Target: large ribosomal subunit protein bL21, from Planctomycetota.

Target sequence: MYAIVRLGNHQFRAEKGETFAVDSLPNTKPGGTLEVTDVLFTANGADVKVGTPTVKGAKVVLEIIRDQKGKKVRFTKFDRTDNYRRKLGHRQTQTLVRVKDIVV

Starting minibinder, 81 residues: SEEIEEYIDYIVEFIVTYLPTELDPSQLISFLKKFVDEHGVGKSEVNELEKEADSLSKEEFLEKFKKNFKKILKKALENNQ

Predicted starting complex, target first:
């Protein structure tokens, strides 16, 4: 059984026990949980529900594993290398989550 | 409008990838009939697909399923404004 959920501006496929990284979630801590009700689609074999826009009564429970850094952003040009090297130390922050449960 | 169309395209493409691995054409038609009954739109699109099902190859059926489901889902979303 799996679901498609919307978190922020992105959609994610959720299947129990799987992990995925999302943009940083405010007010979350490792070991905490998050309930997502923006469920767009659920499938359990042939039992399929499509949201209009959300599947009523469905939720996905996420366990917060940790915050982590994403890929580095690079700014490189011949004439400005020193300034851009200092800025290229930035990385986007992500939150790693695990699908704990899918409730339909 | 644009957000609704992007949603429709995303979900329909995912469903067309997923459902044919689990359901044959008659089961896909049953899925559409249940969806139409639940939302009150798209009966003519499902009836037309059902009439053509026996004369279509599997690839032709899935292409028409995709087109008809896009129309049905769009109508359902517009009615739920």
């Amino acid at each position: 059984m799996y679901a498609i959920v919307r978190l922020g501006n992105h959609q994610f496929r959720a299947e129990k026990g799987e992990t995925f990284a999302v943009d940083s979630l405010p007010n979350t801590k490792p070991g905490g949980t998050l309930e997502v009700t923006d469920v767009l689609f659920t499938a359990n074999g042939a039992d399929v529900k499509v949201g209009t826009p959300t599947v009523k009564g469905a939720k996905v429970v996420l366990e917060i594993i940790r915050d982590q850094k994403g890929k580095k952003v690079r700014f490189t040009k011949f004439d400005r290398t020193d300034n851009y090297r200092r800025k290229l130390g930035h990385r986007q922050t992500q939150t790693l989550v695990r699908v704990k449960d899918i409730v339909v | 409008s644009e957000e609704i169309e992007e949603y429709i395209d995303y979900i329909v493409e995912f469903i067309v990838t997923y459902l044919p691995t689990e359901l044959d054409p008659s089961q896909l038609i049953s899925f559409l009939k249940k969806f139409v009954d639940e939302h009150g739109v798209g009966k003519s699109e499902v009836n037309e697909l059902e009439k053509e099902a026996d004369s279509l190859s599997k690839e032709e059926f899935l292409e028409k399923f995709k087109k008809n489901f896009k129309k049905i889902l769009k109508k359902a979303l517009e009615n739920n404004q």

Every structure and binding effect reported here, however plausible, was computed and not measured.

## Variant 1: Y18→Q

The first mutation, Y18→Q on helix 1 of the binder, was disfavored by the calculation relative to the starting design, which therefore remained the current lead. Neither version could be placed reliably on the target, so no contacts explain the result. Glutamine is polar and lacks tyrosine's aromatic ring, and losing that ring may have been the cost.

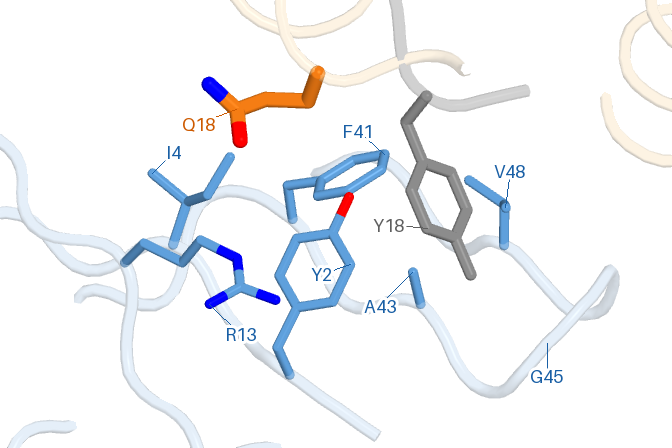
Y18→Q on the binder, with the old side chain in gray, the new one in orange and target residues, including Y2, A43 and G45, in blue. Only one of the repeated predictions is pictured each time, with dashes for its possible hydrogen bonds; the text goes by what most predictions agree on, which may be fewer bonds.

## Variant 2: Y18→H, F31→W, H39→N

This variant combined Y18→H on helix 1 with F31→W and H39→N on helix 2. Together they were favored by the calculation, and all three were carried into the new current lead.

The starting design had no dependable pose, but the new one did. H18 hydrogen-bonded to target Y2 and to the backbone of G45, and also packed against Y2 and A43. W31 lay against V48 and V50 and hydrogen-bonded to the backbone of V48, while N39 hydrogen-bonded to T52. All three new side chains can pair polar groups with the target, which probably helped, though the gain cannot be divided among them.

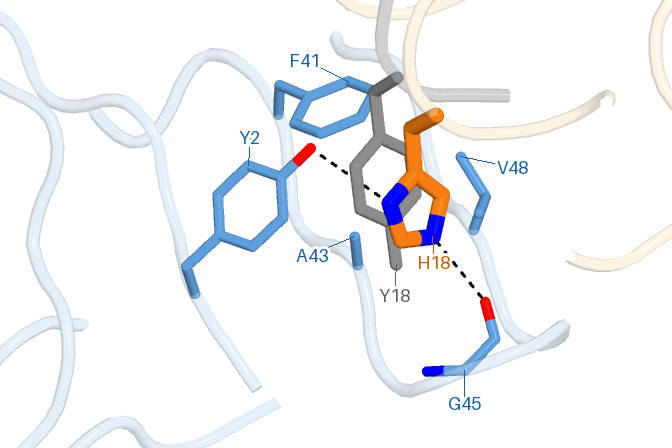
Y18→H on the binder, shown near target residues Y2, F41, A43, G45 and V48.

## Variant 3: I15→L, N39→M, F69→Y

Three mutations were made at once: I15→L on helix 1, N39→M on helix 2 and F69→Y on helix 4. The set was strongly disfavored by the calculation, and the current lead stood.

In the lead, I15 packed against target F41 and V50, N39 hydrogen-bonded to T52, and F69 lay against V50. The variant had no reliable pose, so its replacement contacts are unknown. Methionine cannot make the hydrogen bond that asparagine made, which may account for part of the loss, but this test does not separate the three changes.

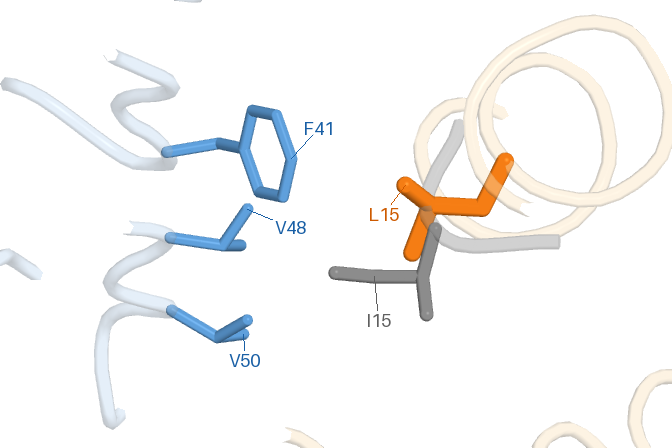
I15→L on the binder, shown near target residues F41, V48 and V50.

## Variant 4: E22→D

At position 22, near the end of helix 1, glutamate was shortened to aspartate. E22→D was disfavored by the calculation and was not kept.

E22 had rested against target G45 and A46; with D22, the complex could no longer be placed with confidence. Both side chains are negatively charged, so charge alone does not explain the difference. Aspartate is one carbon shorter, and the likely problem is reduced reach toward this small-residue loop.

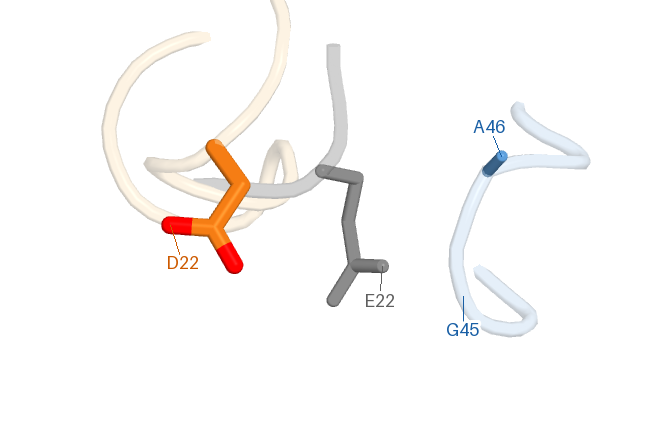
E22→D on the binder, with the variant laid onto the earlier design's pose beside target G45 and A46.

## Variant 5: F35→Y

F35→Y, on helix 2, added a single hydroxyl group to an aromatic ring. The calculation disfavored it, leaving the current lead in place.

F35 had packed against target V50 and T52, one greasy side chain and one that is partly polar. Y35 gave no trustworthy pose, so its contacts cannot be compared directly. The ring itself was retained, which suggests that the added polarity or bulk was poorly accommodated here.

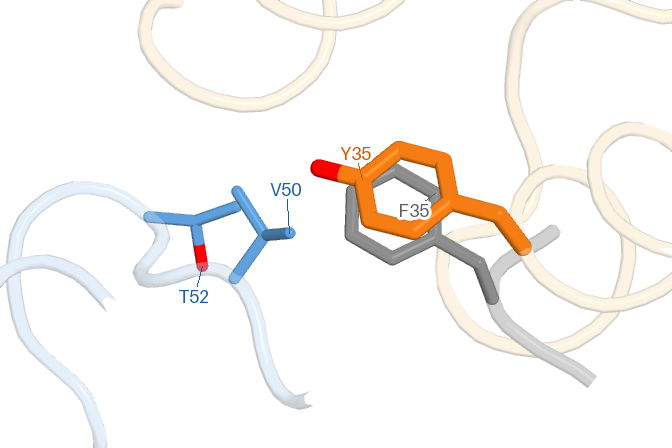
F35→Y on the binder, shown near target residues V50 and T52.

## Variant 6: N39→F

N39→F placed a large aromatic side chain on helix 2 where a small polar one had been. It was strongly disfavored by the calculation, so N39 stayed in the current lead.

N39 had hydrogen-bonded to target T52. Phenylalanine's side chain cannot form that bond, and the variant had no dependable pose. Because this mutation was tested alone, the penalty belongs to position 39. The loss of polarity, the extra bulk or both may be responsible.

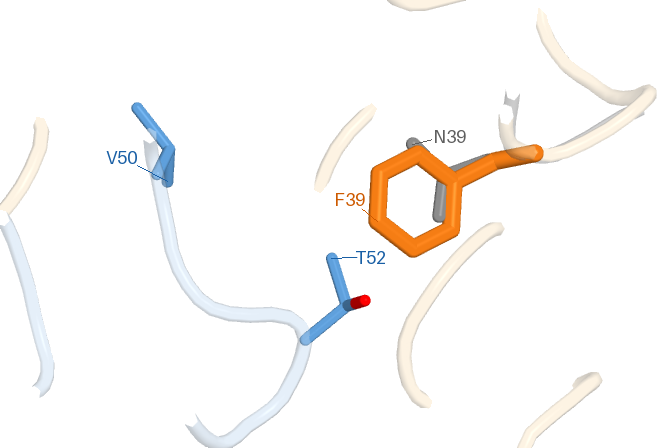
N39→F on the binder, with the variant laid onto the earlier design's pose near target V50 and T52.

## Variant 7: Y7→F

Y7→F, near the start of helix 1, removed only a hydroxyl group. The calculation neither favored nor disfavored it: the two designs came out about level, and Y7 was retained.

Y7 had packed against target L40 and hydrogen-bonded to the backbone of L40, G51 and P53. F7 kept the L40 contact but lost all of those hydrogen bonds. Their loss made little difference to the predicted result, perhaps because the greasy contact with L40 survived.

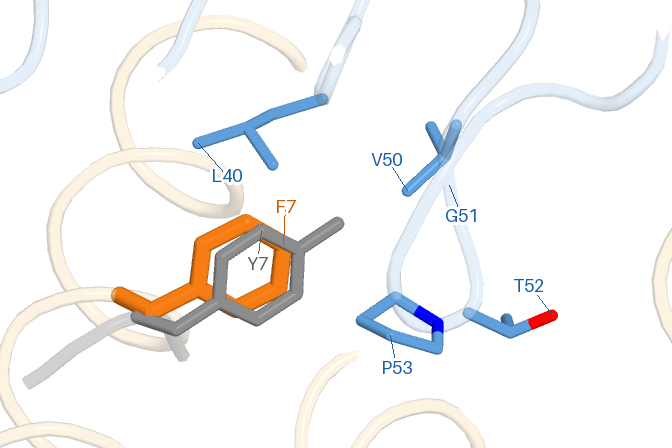
Y7→F on the binder, shown near target residues L40, V50, G51, T52 and P53.

## Variant 8: Y7→T, F14→E

Two aromatic residues on helix 1 were replaced by polar ones, Y7→T and F14→E. The pair was strongly favored by the calculation, and both mutations entered the new current lead.

T7 gave up Y7's contacts with target L40, G51 and P53 and hydrogen-bonded to R6 and Q11 instead. F14 had packed against Y2 and I4; E14 kept both contacts, added F41 and hydrogen-bonded to Y2. Elsewhere, binder E3 formed a salt bridge with target R6. Added polarity and negative charge may suit this region, which includes the positively charged R6, but the two mutations were not separated.

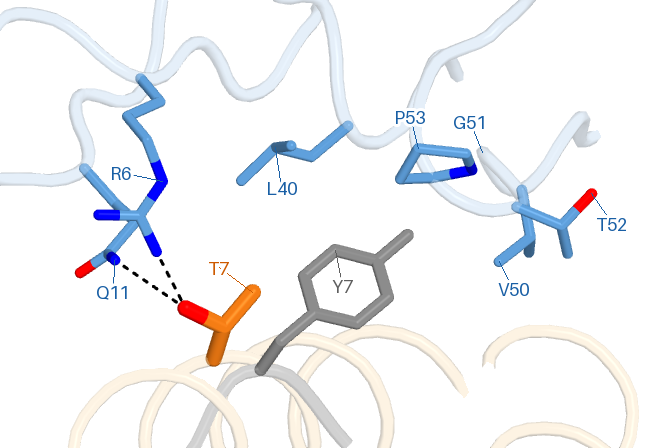
Y7→T on the binder, shown near target residues R6, Q11, L40, V50, G51, T52 and P53.

## Variant 9: T7→F

Position 7 was tested again, now by itself, with T7→F. The calculation disfavored the change, so T7 remained.

F7 regained contact with target L40 but lost the hydrogen bonds T7 had made to R6 and Q11. Binder W31, on helix 2, also stopped packing against V48. In this version of the binder, the polar partners of T7 were probably worth more than the greasy contact that replaced them.

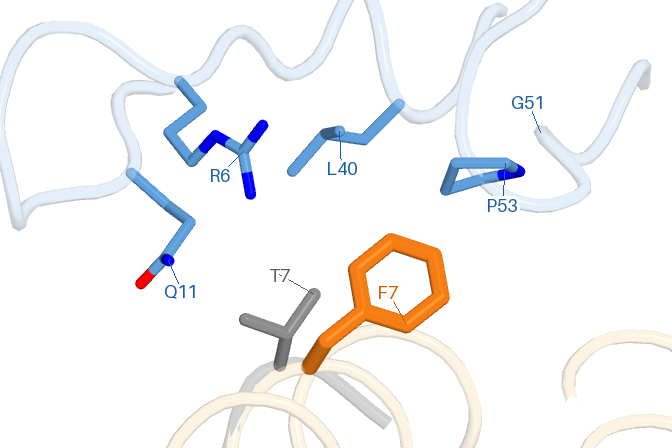
T7→F on the binder, shown near target residues R6, Q11, L40, G51 and P53.

## Variant 10: E22→R

E22→R reversed the charge at position 22 on helix 1. This mutation was disfavored by the calculation, and the current lead did not change.

R22 still touched target G45 and A46, just as E22 had, so the local contacts do not explain the result. W31 lost its packing against V48, some distance away. Since contact was preserved while the charge flipped, a preference for negative charge at this position is a reasonable inference.

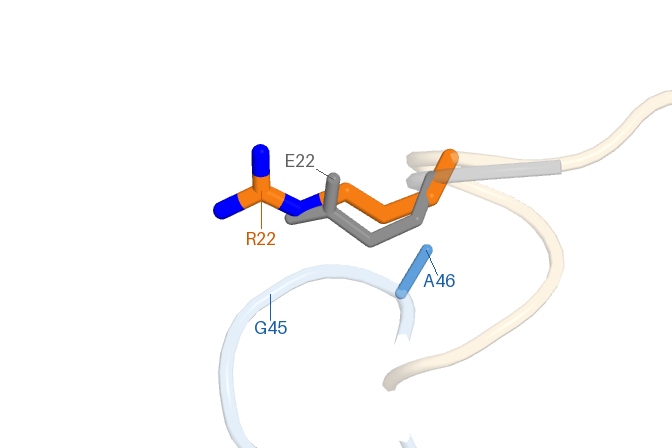
E22→R on the binder, shown near target residues G45 and A46.

## Variant 11: L73→F

L73→F, on helix 4, exchanged a branched greasy side chain for a larger aromatic one. It was favored by the calculation, and F73 became part of the new current lead.

L73 had made only marginal contact with target V50, G51 and T52. F73 packed properly against V50 and T52. W31 again lost its packing against V48, yet the variant still came out ahead, so that loss is not decisive by itself. The larger greasy surface of phenylalanine is the probable source of the predicted gain.

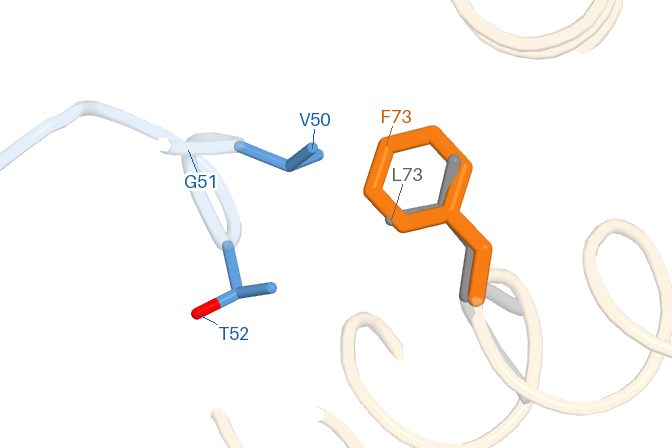
L73→F on the binder, shown near target residues V50, G51 and T52.

## Variant 12: L19→Y

On helix 1, L19→Y introduced a larger side chain with a hydroxyl group. The calculation strongly disfavored it, and L19 was kept.

Y19 preserved the contact with target V48 and even gained a hydrogen bond to the backbone of A46. Around it, binder I11 moved from target I4 to V50, L23 picked up A46, and E22 lost A46. The contact list does not account for so large a penalty; tyrosine's extra size may have disturbed its neighbors.

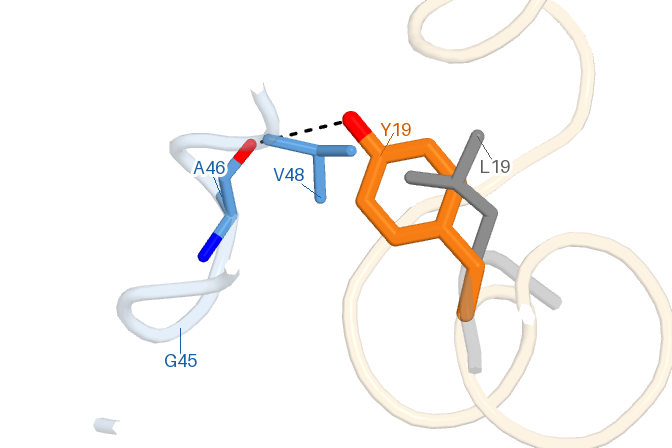
L19→Y on the binder, shown near target residues G45, A46 and V48.

## Variant 13: A76→D, L77→I

Two neighboring residues on helix 4 were changed together, A76→D and L77→I. The pair was disfavored by the calculation and was not carried forward.

D76 packed against target T52, which A76 had only grazed. I77 kept L77's contact with T52 but lost P53. Nearby, F35 and N39 both let go of T52, and F69 lost V50. A charged side chain beside these largely greasy contacts may have been unwelcome, though either mutation could be responsible.

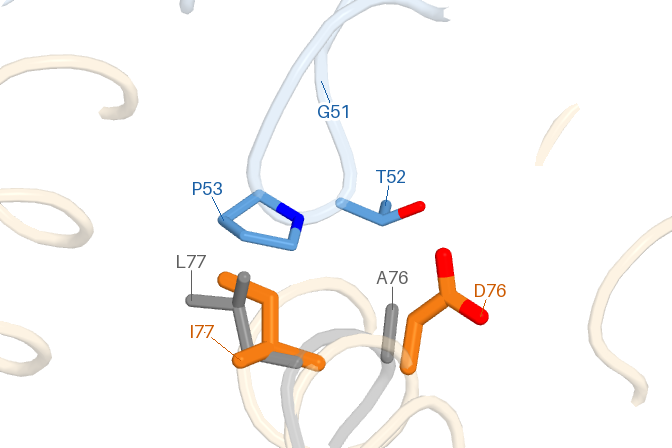
A76→D and L77→I on the binder, shown near target residues G51, T52 and P53.

## Variant 14: I15→L

I15→L, on helix 1, was now tried without companions. It was favored by the calculation, and L15 joined the new current lead.

I15 had touched target F41 and V50; L15 kept only F41. Meanwhile, N39 added packing against T52 to its existing hydrogen bond. Leucine and isoleucine are equally greasy and differ only in shape, so a better fit is the likely reason. The result also suggests that the earlier triple variant failed mainly because of N39→M, F69→Y or both, although the lead had changed in between.

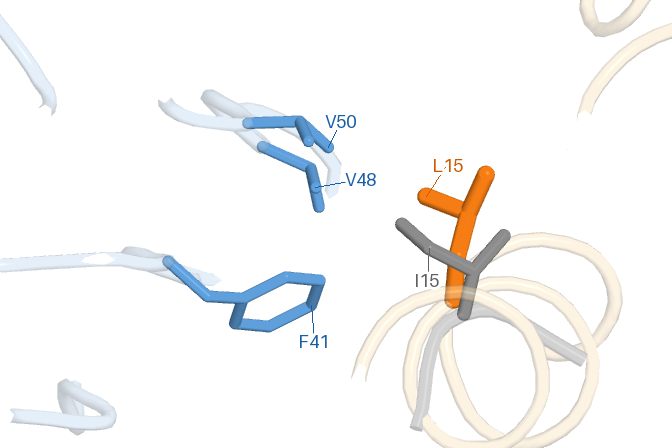
I15→L on the binder, shown near target residues F41, V48 and V50.

## Variant 15: T7→F, L19→Y

Two helix 1 mutations seen before, T7→F and L19→Y, were combined on the newer lead. The calculation disfavored the combination, so neither was adopted.

F7 exchanged T7's hydrogen bond to target Q11 for packing against L40 and P53. Y19 kept V48, added packing against A46 and hydrogen-bonded to that residue's backbone. In return, E22 lost A46, N39 lost its packing against T52, and I11 moved from I4 to V50. More contact at the mutated positions did not bring a better predicted result, and this test alone cannot assign the cost.

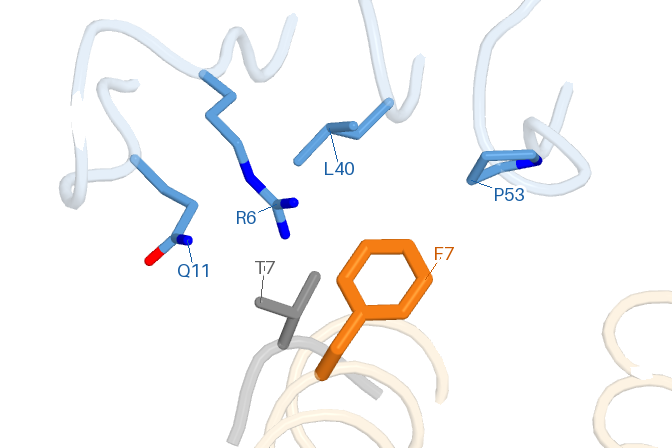
T7→F on the binder, shown near target residues R6, Q11, L40 and P53.

## Variant 16: T7→F

T7→F was then tested alone on the same lead. It came out about even, neither favored nor disfavored by the calculation, and T7 stayed.

F7 again gave up the hydrogen bond to target Q11 and packed against L40 and P53. L23 gained A46, while I11 lost I4 and N39 lost its packing against T52. Polar and greasy contacts appear to balance here. This points to L19→Y as the more likely burden in the preceding pair.

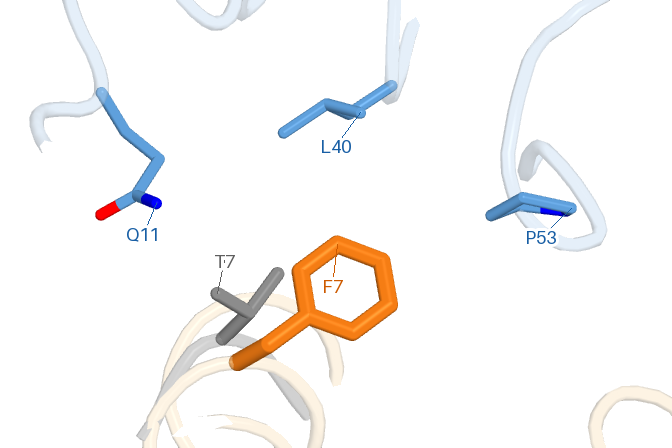
T7→F on the binder, shown near target residues Q11, L40 and P53.

## Variant 17: E52→Q, K67→E, N80→H

This variant joined E52→Q on helix 3 with K67→E and N80→H on helix 4. The group was strongly disfavored by the calculation, and the current lead was retained.

Positions 52 and 67 had no steady target contact before or after. N80 had hydrogen-bonded to T52, both to its side chain and to its backbone. H80 instead paired with D38, made a backbone hydrogen bond to R6, and packed against P53 and T54. The whole binder shifted, and E14 lost its packing against target Y2 and I4. Losing N80's polar link to T52 may have contributed, but the three mutations were not separated.

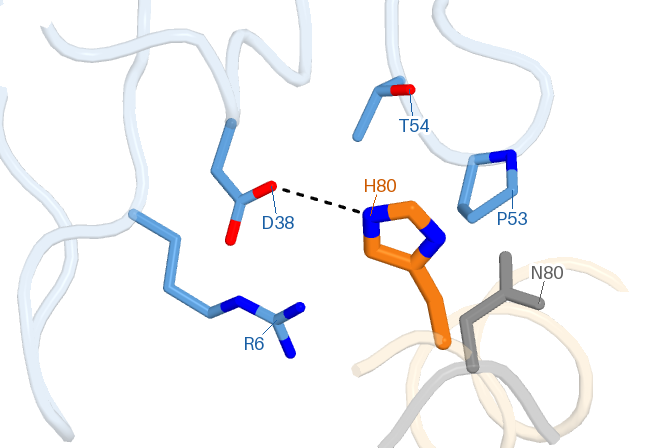
N80→H on the binder, with the old binder laid onto the new pose near target R6, D38, P53 and T54.

## Variant 18: L19→Y

L19→Y was tested alone on the current lead. It was disfavored by the calculation once more, and L19 remained.

Y19 kept its contact with target V48 and hydrogen-bonded to the backbone of A46. I11 gained V50, but E22 lost A46 and N39 lost its packing against T52. The new hydrogen bond evidently did not compensate in the prediction. As before, the larger side chain may have displaced useful neighbors.

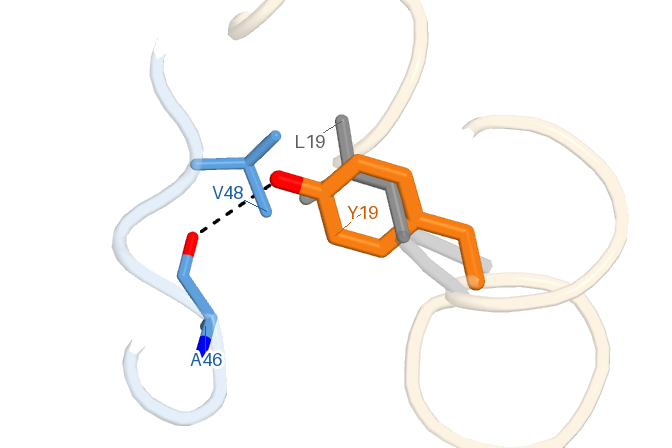
L19→Y on the binder, shown near target residues A46 and V48.

## Variant 19: E14→I, H18→F, L23→V

The last variant made three changes: E14→I and H18→F on helix 1, and L23→V in the loop that follows. Together they were strongly disfavored by the calculation, and none was kept.

I14 still packed against target I4 and F41 but lost Y2, including its hydrogen bond. F18 touched Y2, A43 and V48 but gave up H18's hydrogen bond to the backbone of G45. V23 had no steady contact, and L23 had made only a marginal one. W31 regained V48, without rescuing the result. Removing two polar side chains is a plausible cause, though the shares remain unknown.

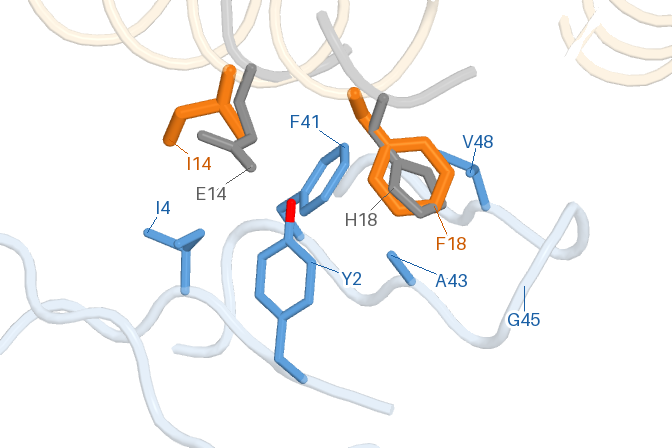
E14→I and H18→F on the binder, shown near target residues Y2, I4, F41, A43, G45 and V48.

## Final design

The best design was the lead established by I15→L. It differs from the start by Y7→T, F14→E, I15→L, Y18→H, F31→W, H39→N and L73→F. The calculation strongly favored it over the starting design, and its predicted interface was well defined.

Final sequence: SEEIEETIDYIVEELVTHLPTELDPSQLISWLKKFVDENGVGKSEVNELEKEADSLSKEEFLEKFKKNFKKIFKKALENNQ

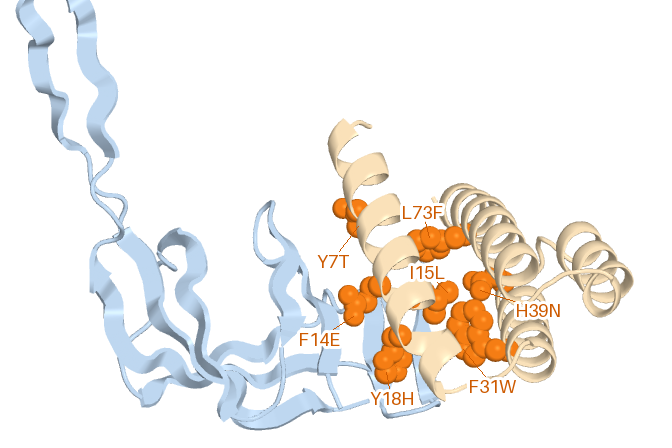
The whole final complex, with the target in pale blue, the binder in pale orange and the side chains that differ from the start as orange spheres.

## What this target wants from a binder

The predictions favor a mostly greasy interface with polar groups at particular points. Helix 1 carries much of it. Position 19 should stay leucine, against target V48: tyrosine was disfavored each time, despite an added hydrogen bond. Position 15 favors leucine, against F41. Position 22 favors glutamate beside G45 and A46, since neither a shorter acid nor a positive charge served as well.

Histidine at 18 and glutamate at 14 supply polar contacts to G45 and Y2. Both arrived alongside other mutations and were later replaced together, so their individual worth is uncertain. Position 7 is more forgiving: threonine was preferred to phenylalanine in one lead and matched by it in a later one.

On helices 2 and 4, phenylalanines at 35 and 73 suit the surface formed by V50 and T52. Asparagine at 39 gives T52 a polar partner, and phenylalanine there was strongly disfavored. Tryptophan at 31 is a reasonable choice near V48 and V50, but it was never tested alone. Changes at 69, 76, 77 and 80 fared poorly only in combinations, so keeping the original residues is the cautious course.

The predictions advise against extra bulk at 19, a greasy side chain at 39 and an added hydroxyl at 35. They also warn against counting contacts: some variants gained hydrogen bonds and fell behind, while another lost several and held level.